# Side-chain swaps in a minibinder against a YhcG N-terminal domain

The chemical problem at this site was to cover a largely helical surface on which oily and aromatic side chains lay close to charged and polar ones. A binder had to shelter the former from water while leaving the latter with suitable partners. The target was a YhcG N-terminal domain-containing protein, possibly represented by a single domain, and the binder was a 66-residue miniprotein. All structures and outcomes described here were predicted by computation and were not verified by experiment.

Target sequence: MKKTEKENYLMNKPMENRDIFKEISGLIEQARRKVAAAINDEMVVLYWNIGKTIKEEIMKADRAEYGRQIVQSLTAQLVPRYGRGFSVQNLWHMVKFYEVYPILSAVRREFSVQTAHLKLDAKN

Starting binder sequence: ESLFRRLKEAIARGDMSAVRRLVKEARSSSPEEKILVKILILAFYPKREQYGLDMSDDEFEEILAI

Here is the predicted structure of the unmutated complex.
Amino acid sequence: MKKTEKENYLMNKPMENRDIFKEISGLIEQARRKVAAAINDEMVVLYWNIGKTIKEEIMKADRAEYGRQIVQSLTAQLVPRYGRGFSVQNLWHMVKFYEVYPILSAVRREFSVQTAHLKLDAKN
Amino acid sequence: ESLFRRLKEAIARGDMSAVRRLVKEARSSSPEEKILVKILILAFYPKREQYGLDMSDDEFEEILAI
């Protein structure tokens, strides 16, 4: 099928009072994004816990070099398994994240997705 | 509405234009808000294609440096 025929088909589609295709497509995309956002909210909690774990380990020692060694060792083991999201710089961001927000419930409130679910309940 | 929440919503709808604008706004935000922005971007960047975000590696690193 030529590119022009595909474009002509889409341009010649009858105008509807209610464009059901666009409406349904929007519902599908919104749902996909909400699922992805929920997964990433759990990743944020993971990052907080990683930062906490590293910080607590560093605080056991009285040496800045120990902290660098811990983070470098962790990156060397985590990146091959879980990807570049656990680079040295990113682990330090997680430590800083924990330092700034040391209470997990506050983190959950800041990062919780206010899900505007498509309401099956018309109460609204 | 907080800058962080507005950024979450822009990411969720795949609006890279809004993301860039909100990150620019974040440069003058508090250190607390900056780290939230950085962690949010860190969480979403590996899955940016699922969000329809056209964020380059260079933009990602720039955001993490604010």

In the starting model, the binder's third helix lay across target Val44, Tyr47, His93, Phe97 and Phe111, with further contacts supplied by its first and fourth helices and a loop. Each trial made one or more swaps in the current lead, the best design up to that point, and was compared with it. Swaps always refer to binder residues.

## 1. Ile39Asp

Ile39, in the binder's third helix, packed against target Val44, His93, Phe97 and Phe111. Following Ile39Asp, the complex showed severely impaired predicted binding, and the starting design remained the current lead. No reliable pose emerged. A carboxylate is costly to strip of water, and this mostly nonpolar patch probably offered little in return.

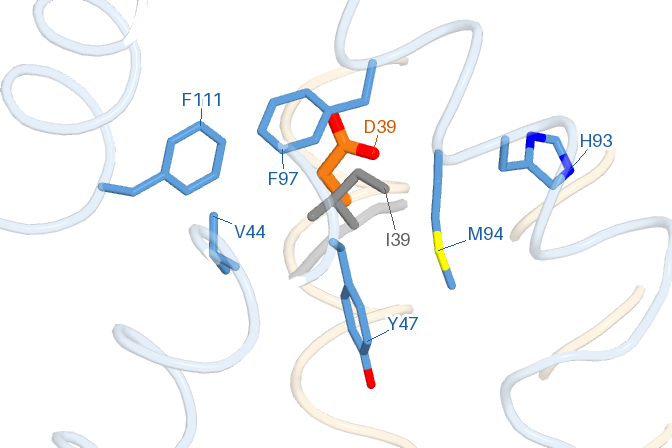
Ile39Asp beside target Val44, His93, Phe97 and Phe111, with the old side chain gray, the new one orange and target residues blue. The close-ups each come from a single predicted structure, whose polar contacts are dashed; some don't hold up in repeat predictions, and the text doesn't count them.

## 2. Glu32Met

Glu32, earlier in the same helix, rested on target Val100. With Glu32Met, affinity was expected to decrease, and the swap was dropped. The model could not place the variant with confidence. Methionine might seem the better partner for valine, and the contacts did not explain why it fared worse.

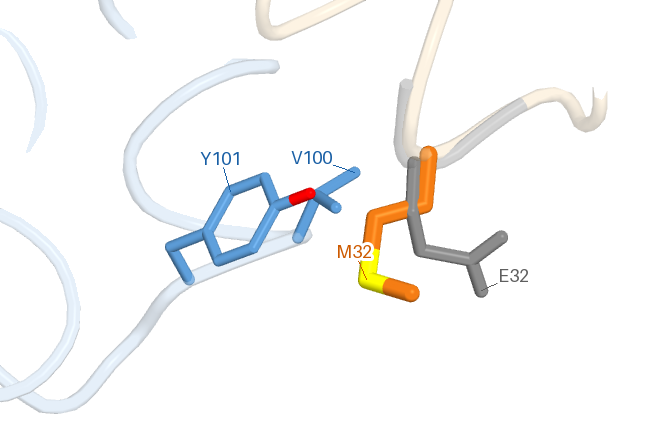
Glu32Met, laid onto the earlier design's pose, near target Val100 and Tyr101.

## 3. Leu42Gly

Leu42, also in the third helix, packed on target Tyr47 and Asn90. Predicted affinity for Leu42Gly was compromised, so leucine stayed. The binding arrangement became uncertain. Glycine has no side chain to cover the tyrosine ring and tends to loosen helices, and either effect could have contributed.

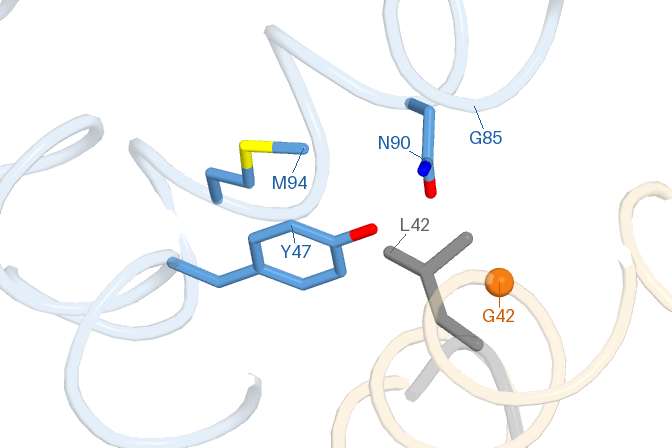
Leu42Gly with target Tyr47, Gly85, Asn90 and Met94.

## 4. Asp57Phe

Asp57, in the fourth helix, only grazed target Arg84. Once Asp57Phe was introduced, the binder was predicted to hold the target far more loosely, and the swap was rejected. No dependable pose was found. Removing a negative charge near the arginine may have mattered, although so faint a contact hardly accounted for the size of the loss.

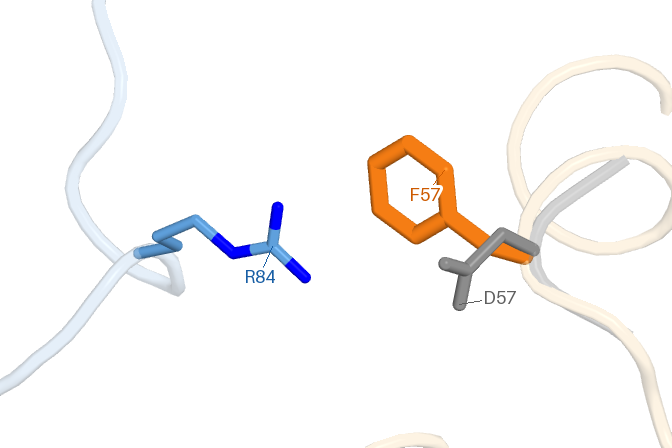
Asp57Phe, overlaid on the earlier design's pose, near target Arg84.

## 5. Phe4Leu

Phe4, in the first helix, packed on target Glu110 and Phe111. Owing to Phe4Leu, the modelled complex strengthened, and this variant became the current lead. Leucine kept the same partners, while binder Gln50 gained contact with target Ala36. A smaller side chain that was still hydrophobic may have let the binder settle more comfortably.

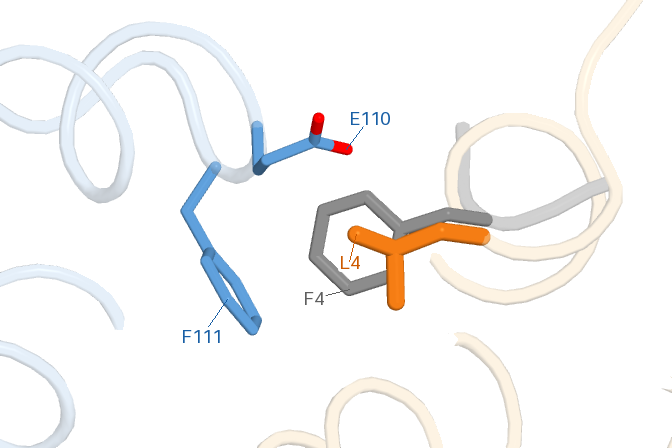
Phe4Leu against target Glu110 and Phe111.

## 6. Leu64Arg

Leu64, near the end of the fourth helix, made a backbone hydrogen bond to target His93. Following Leu64Arg, computed binding was greatly impaired, and leucine was retained. The variant lacked a trustworthy pose. A backbone bond does not itself require leucine, so the longer, charged side chain may have disturbed how this helix was seated.

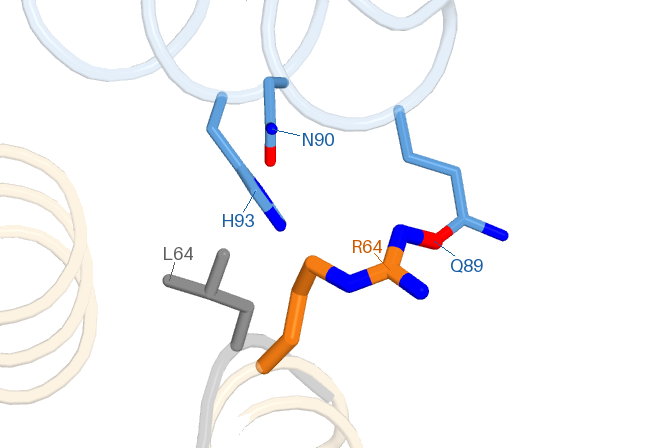
Leu64Arg near target Gln89, Asn90 and His93.

## 7. Ala12Ser and Leu42Ala

Binder Ala12, in the first helix, formed a backbone hydrogen bond to target Arg33, and Leu42 lay on target Tyr47 and Asn90. With Ala12Ser and Leu42Ala together, affinity was expected to fall sharply, and neither was kept. The model settled on no clear arrangement. Shortening residue 42 plausibly removed useful packing, as with glycine, but the effects of the two swaps could not be separated.

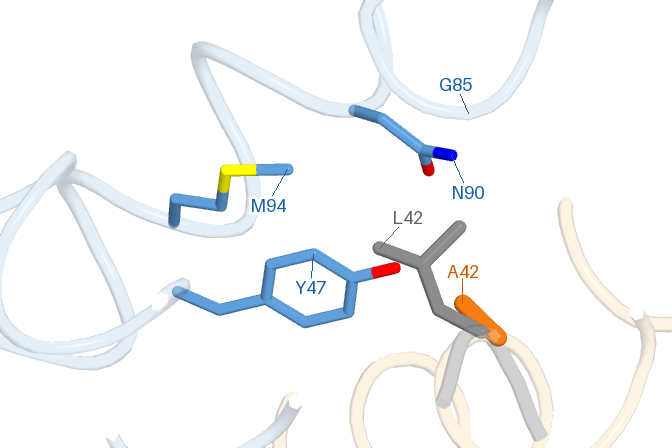
Leu42Ala with target Tyr47, Gly85, Asn90 and Met94.

## 8. Leu4Gly and Asp57Trp

In the current lead, Leu4 packed on target Glu110 and Phe111, and Asp57 formed a salt bridge with target Arg84. Predicted affinity for Leu4Gly with Asp57Trp was badly compromised, and both were discarded. No convincing pose remained. The pair removed a hydrophobic side chain and a charge partner at once, and either loss might have dominated.

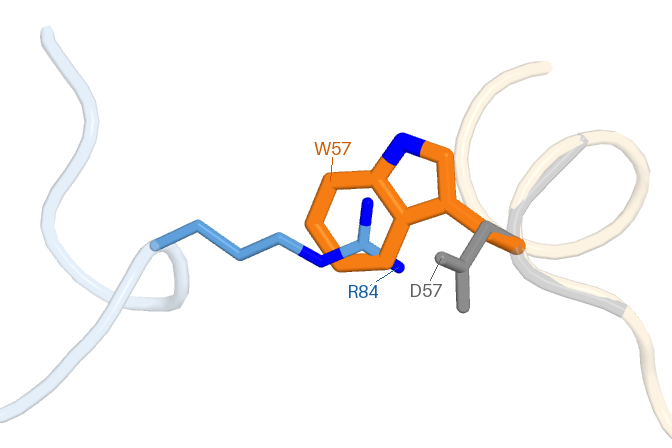
Asp57Trp, superimposed on the earlier design's pose, near target Arg84.

## 9. Ala12Val

Binder Ala12 met target Arg33 through a backbone hydrogen bond. Once Ala12Val was made, the binder was predicted to bind about as before, so the current lead stood. Valine packed on Arg33 instead. Binder Phe44 gained contact with target Asn40, while binder Gln50 left target Ala36, and these changes may have roughly cancelled.

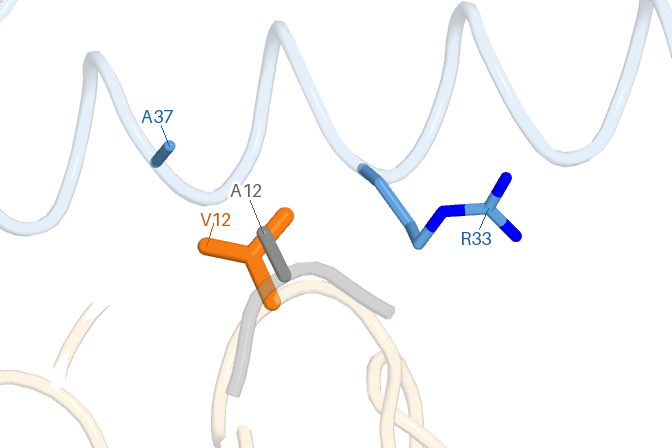
Ala12Val beside target Arg33 and Ala37.

## 10. Leu42Ile

Leu42 still rested on target Tyr47 and Asn90. Owing to Leu42Ile, the modelled complex weakened, and the swap was set aside. Isoleucine kept those partners and added target His93, and binder Ile39 gained packing on target His93 and Met94. However, binder Gln50 lost target Ala36, and binder Leu64 lost its backbone bond to His93. Branching close to the backbone may have shifted the helix, helping local packing at a cost elsewhere.

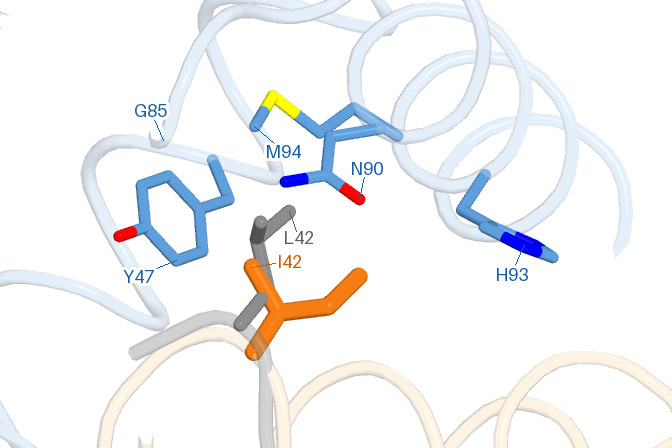
Leu42Ile among target Tyr47, Asn90, His93 and Met94.

## 11. Lys38Arg

Lys38, in the third helix, lay against target His93. Following Lys38Arg, the complex showed essentially unchanged predicted binding, and lysine stayed. Arginine only brushed the histidine. Either this contact contributed little, or one long, positively charged side chain served about as well as another.

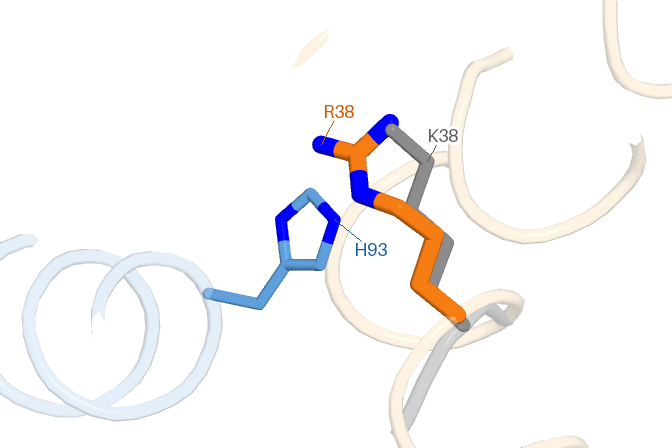
Lys38Arg next to target His93.

## 12. Asp57Phe

This swap was now made in the Leu4 background, where binder Asp57 had a salt bridge to target Arg84. With Asp57Phe, affinity was expected to decrease, and aspartate was kept. This time a pose was obtained, with the ring packed on Arg84. Aromatic rings can associate with arginine, but here that apparently did not replace the attraction between opposite charges.

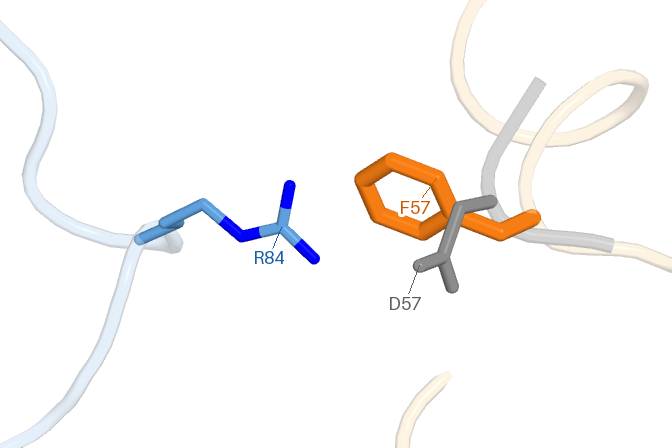
Asp57Phe against target Arg84.

## 13. Tyr45Gln

Tyr45, in the third helix, made only glancing contact with target Arg84. Predicted affinity for Tyr45Gln was compromised, and the swap was not adopted. Glutamine skimmed target Gly85 and Asn90. Elsewhere, binder Ala12 lost its bond to target Arg33, binder Gln50 its packing on target Ala36, and binder Tyr51 its bond to the backbone of target Ala37. These scattered losses suggested that the ring had helped to maintain the binder's shape or orientation.

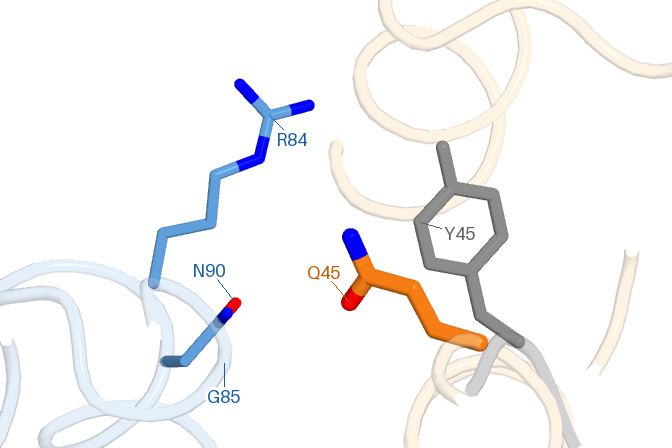
Tyr45Gln near target Arg84, Gly85 and Asn90.

## 14. Leu42Met

Leu42 covered target Tyr47 and Asn90. Once Leu42Met was introduced, the binder was predicted to bind more tightly, and the variant became the current lead. Methionine retained both partners and also reached target His93 and Met94, although binder Gln50 lost contact with target Ala36. Its flexible, unbranched chain probably filled space that glycine and alanine could not, while adapting to it better than leucine or isoleucine.

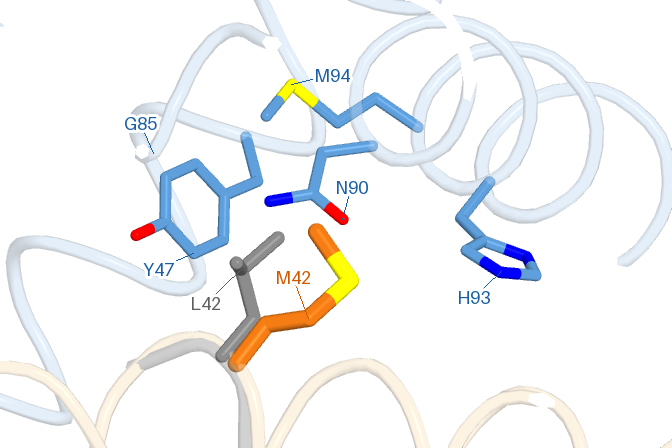
Leu42Met among target Tyr47, Asn90, His93 and Met94.

## 15. Glu61Asp

Glu61, in the fourth helix, lay just within reach of target Gln89. With Glu61Asp, the modelled complex held about as well as before, and glutamate was retained. Aspartate formed a salt bridge with target Arg84, but binder Tyr51 lost its hydrogen bond to the backbone of target Ala36. The gain and loss may have offset each other.

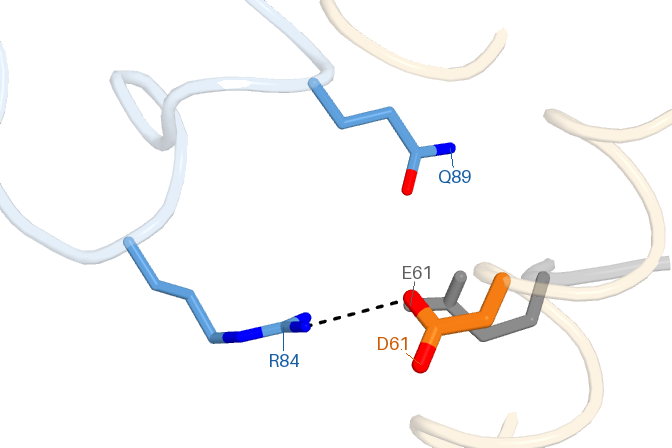
Glu61Asp with target Arg84 and Gln89.

## 16. Lys47Arg

Binder Lys47, in the loop after the third helix, had no consistent contact with the target. Following Lys47Arg, the complex showed improved predicted binding, and the swap entered the current lead. Arginine packed on the target's Ile39. Its greater reach and flat guanidinium group probably let it cover some hydrophobic surface while its charge stayed accessible to water.

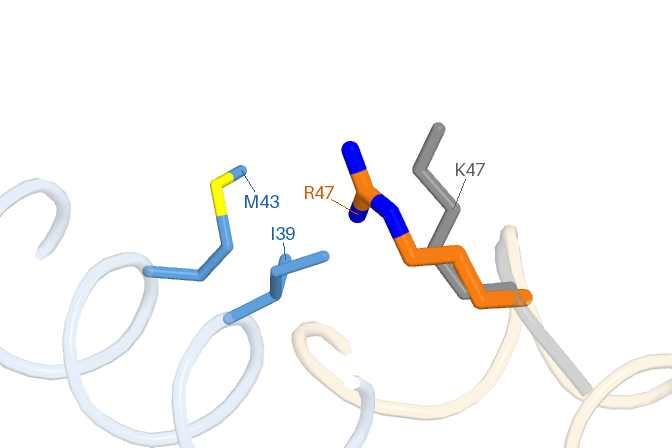
Lys47Arg beside target Ile39 and Met43.

## 17. Leu36Ile

Binder Leu36, in the third helix, packed on target Phe97, Tyr101, Glu110 and Phe111. With Leu36Ile, affinity was expected to decrease, so leucine stayed. Isoleucine kept only Tyr101 and Phe111, and binder Glu32 lost a backbone hydrogen bond to Tyr101. Binder Ile35 and Lys38 gained packing on target His93, and binder Leu64 a backbone bond to target Gln89. Branching next to the backbone may have seated the helix less well against the aromatic rings.

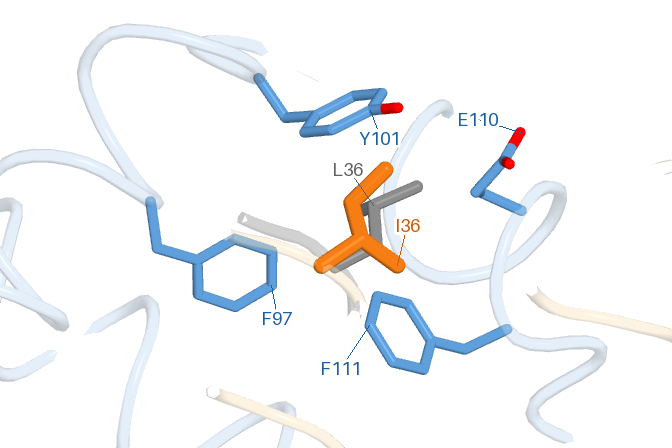
Leu36Ile with target Phe97, Tyr101, Glu110 and Phe111.

## 18. Leu64Tyr

Leu64 packed on target His93 and made a backbone hydrogen bond to it. Predicted affinity for Leu64Tyr was compromised, and the current lead was unchanged. Tyrosine packed on target Gln89 and His93 and hydrogen-bonded to target Asn90, but the backbone bond was gone. Together with the arginine result, this suggested that a side chain larger than leucine displaced the end of the helix.

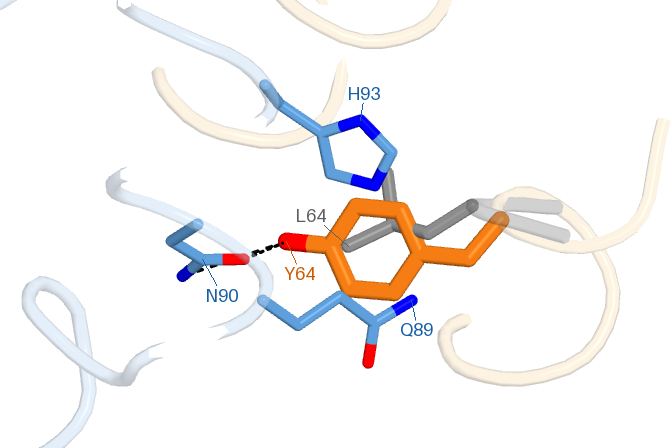
Leu64Tyr against target Gln89, Asn90 and His93.

## 19. Glu1Ser and Leu36Ala

Glu1, at the binder's amino terminus, had no lasting target contact, while Leu36 packed on target Phe97, Tyr101, Glu110 and Phe111. Once Glu1Ser and Leu36Ala were made together, the binder was predicted to bind more tightly, and both entered the current lead. Ser1 hydrogen-bonded to target Glu110 through its backbone and side chain. Binder Ala36 kept Tyr101 and Phe111, and binder Ile35 and Lys38 gained packing on target His93.

Serine may have relieved repulsion from Glu110. Alanine gave up the same partners as isoleucine had, but it lacked the branching, and binder Glu32 kept its bond to Tyr101. Neither swap was tested alone, so alanine could have been helpful or merely tolerated.

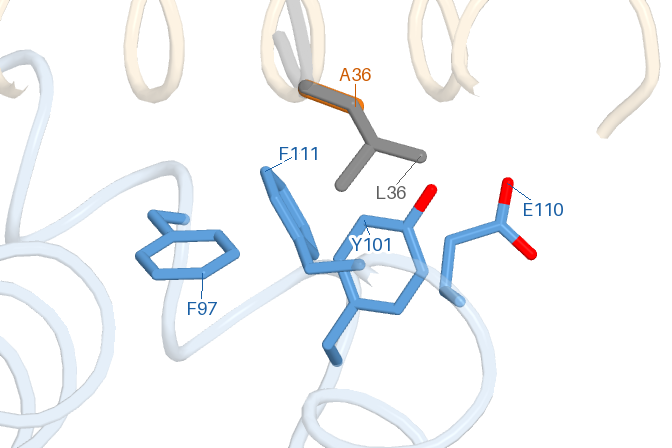
Leu36Ala with target Phe97, Tyr101, Glu110 and Phe111.

## The final design

The best design overall carried Glu1Ser, Phe4Leu, Leu36Ala, Leu42Met and Lys47Arg. Its interface was modelled with confidence, and its predicted binding was far better than that of the starting design.

Final binder sequence: SSLLRRLKEAIARGDMSAVRRLVKEARSSSPEEKIAVKILIMAFYPRREQYGLDMSDDEFEEILAI

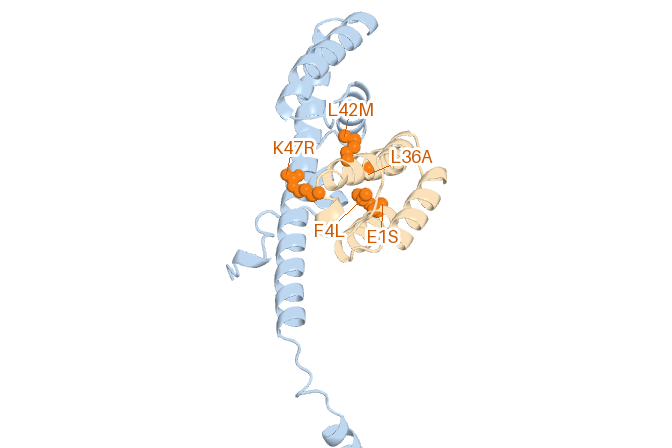
The whole final complex, with the target pale blue, the binder pale orange and the side chains that differ from the start shown as orange spheres.

## What the target wants from a binder

The predictions favored a hydrophobic center on the binder's third helix, with Ile39 on target Val44, Tyr47, Phe97 and Phe111, and a long, flexible Met42 spanning target Tyr47, Asn90, His93 and Met94. At position 4, leucine was preferred to phenylalanine against target Glu110 and Phe111. Alanine served at position 36, at least alongside Ser1.

Around this center, the predictions favored Arg47 over the target's Ile39, an acidic residue at 57 near target Arg84, and retention of Glu32, Tyr45 and Leu64. Ser1 offered hydrogen bonds to target Glu110, though its separate contribution was unknown. Binder Lys8 paired with target Asp41, Ile35 lay on target Phe97 and Val100, and Tyr51 bonded to the target backbone at Ala36 and Ala37, but none was varied. Conservative swaps at binder positions 12, 38 and 61 made little difference.

The predictions argued against a carboxylate at binder position 39, very small side chains at 42, isoleucine at 36 or 42, aromatic rings at 57, and larger side chains at 64. New contacts alone were a poor guide, since several came at the expense of hydrogen bonds elsewhere in the interface.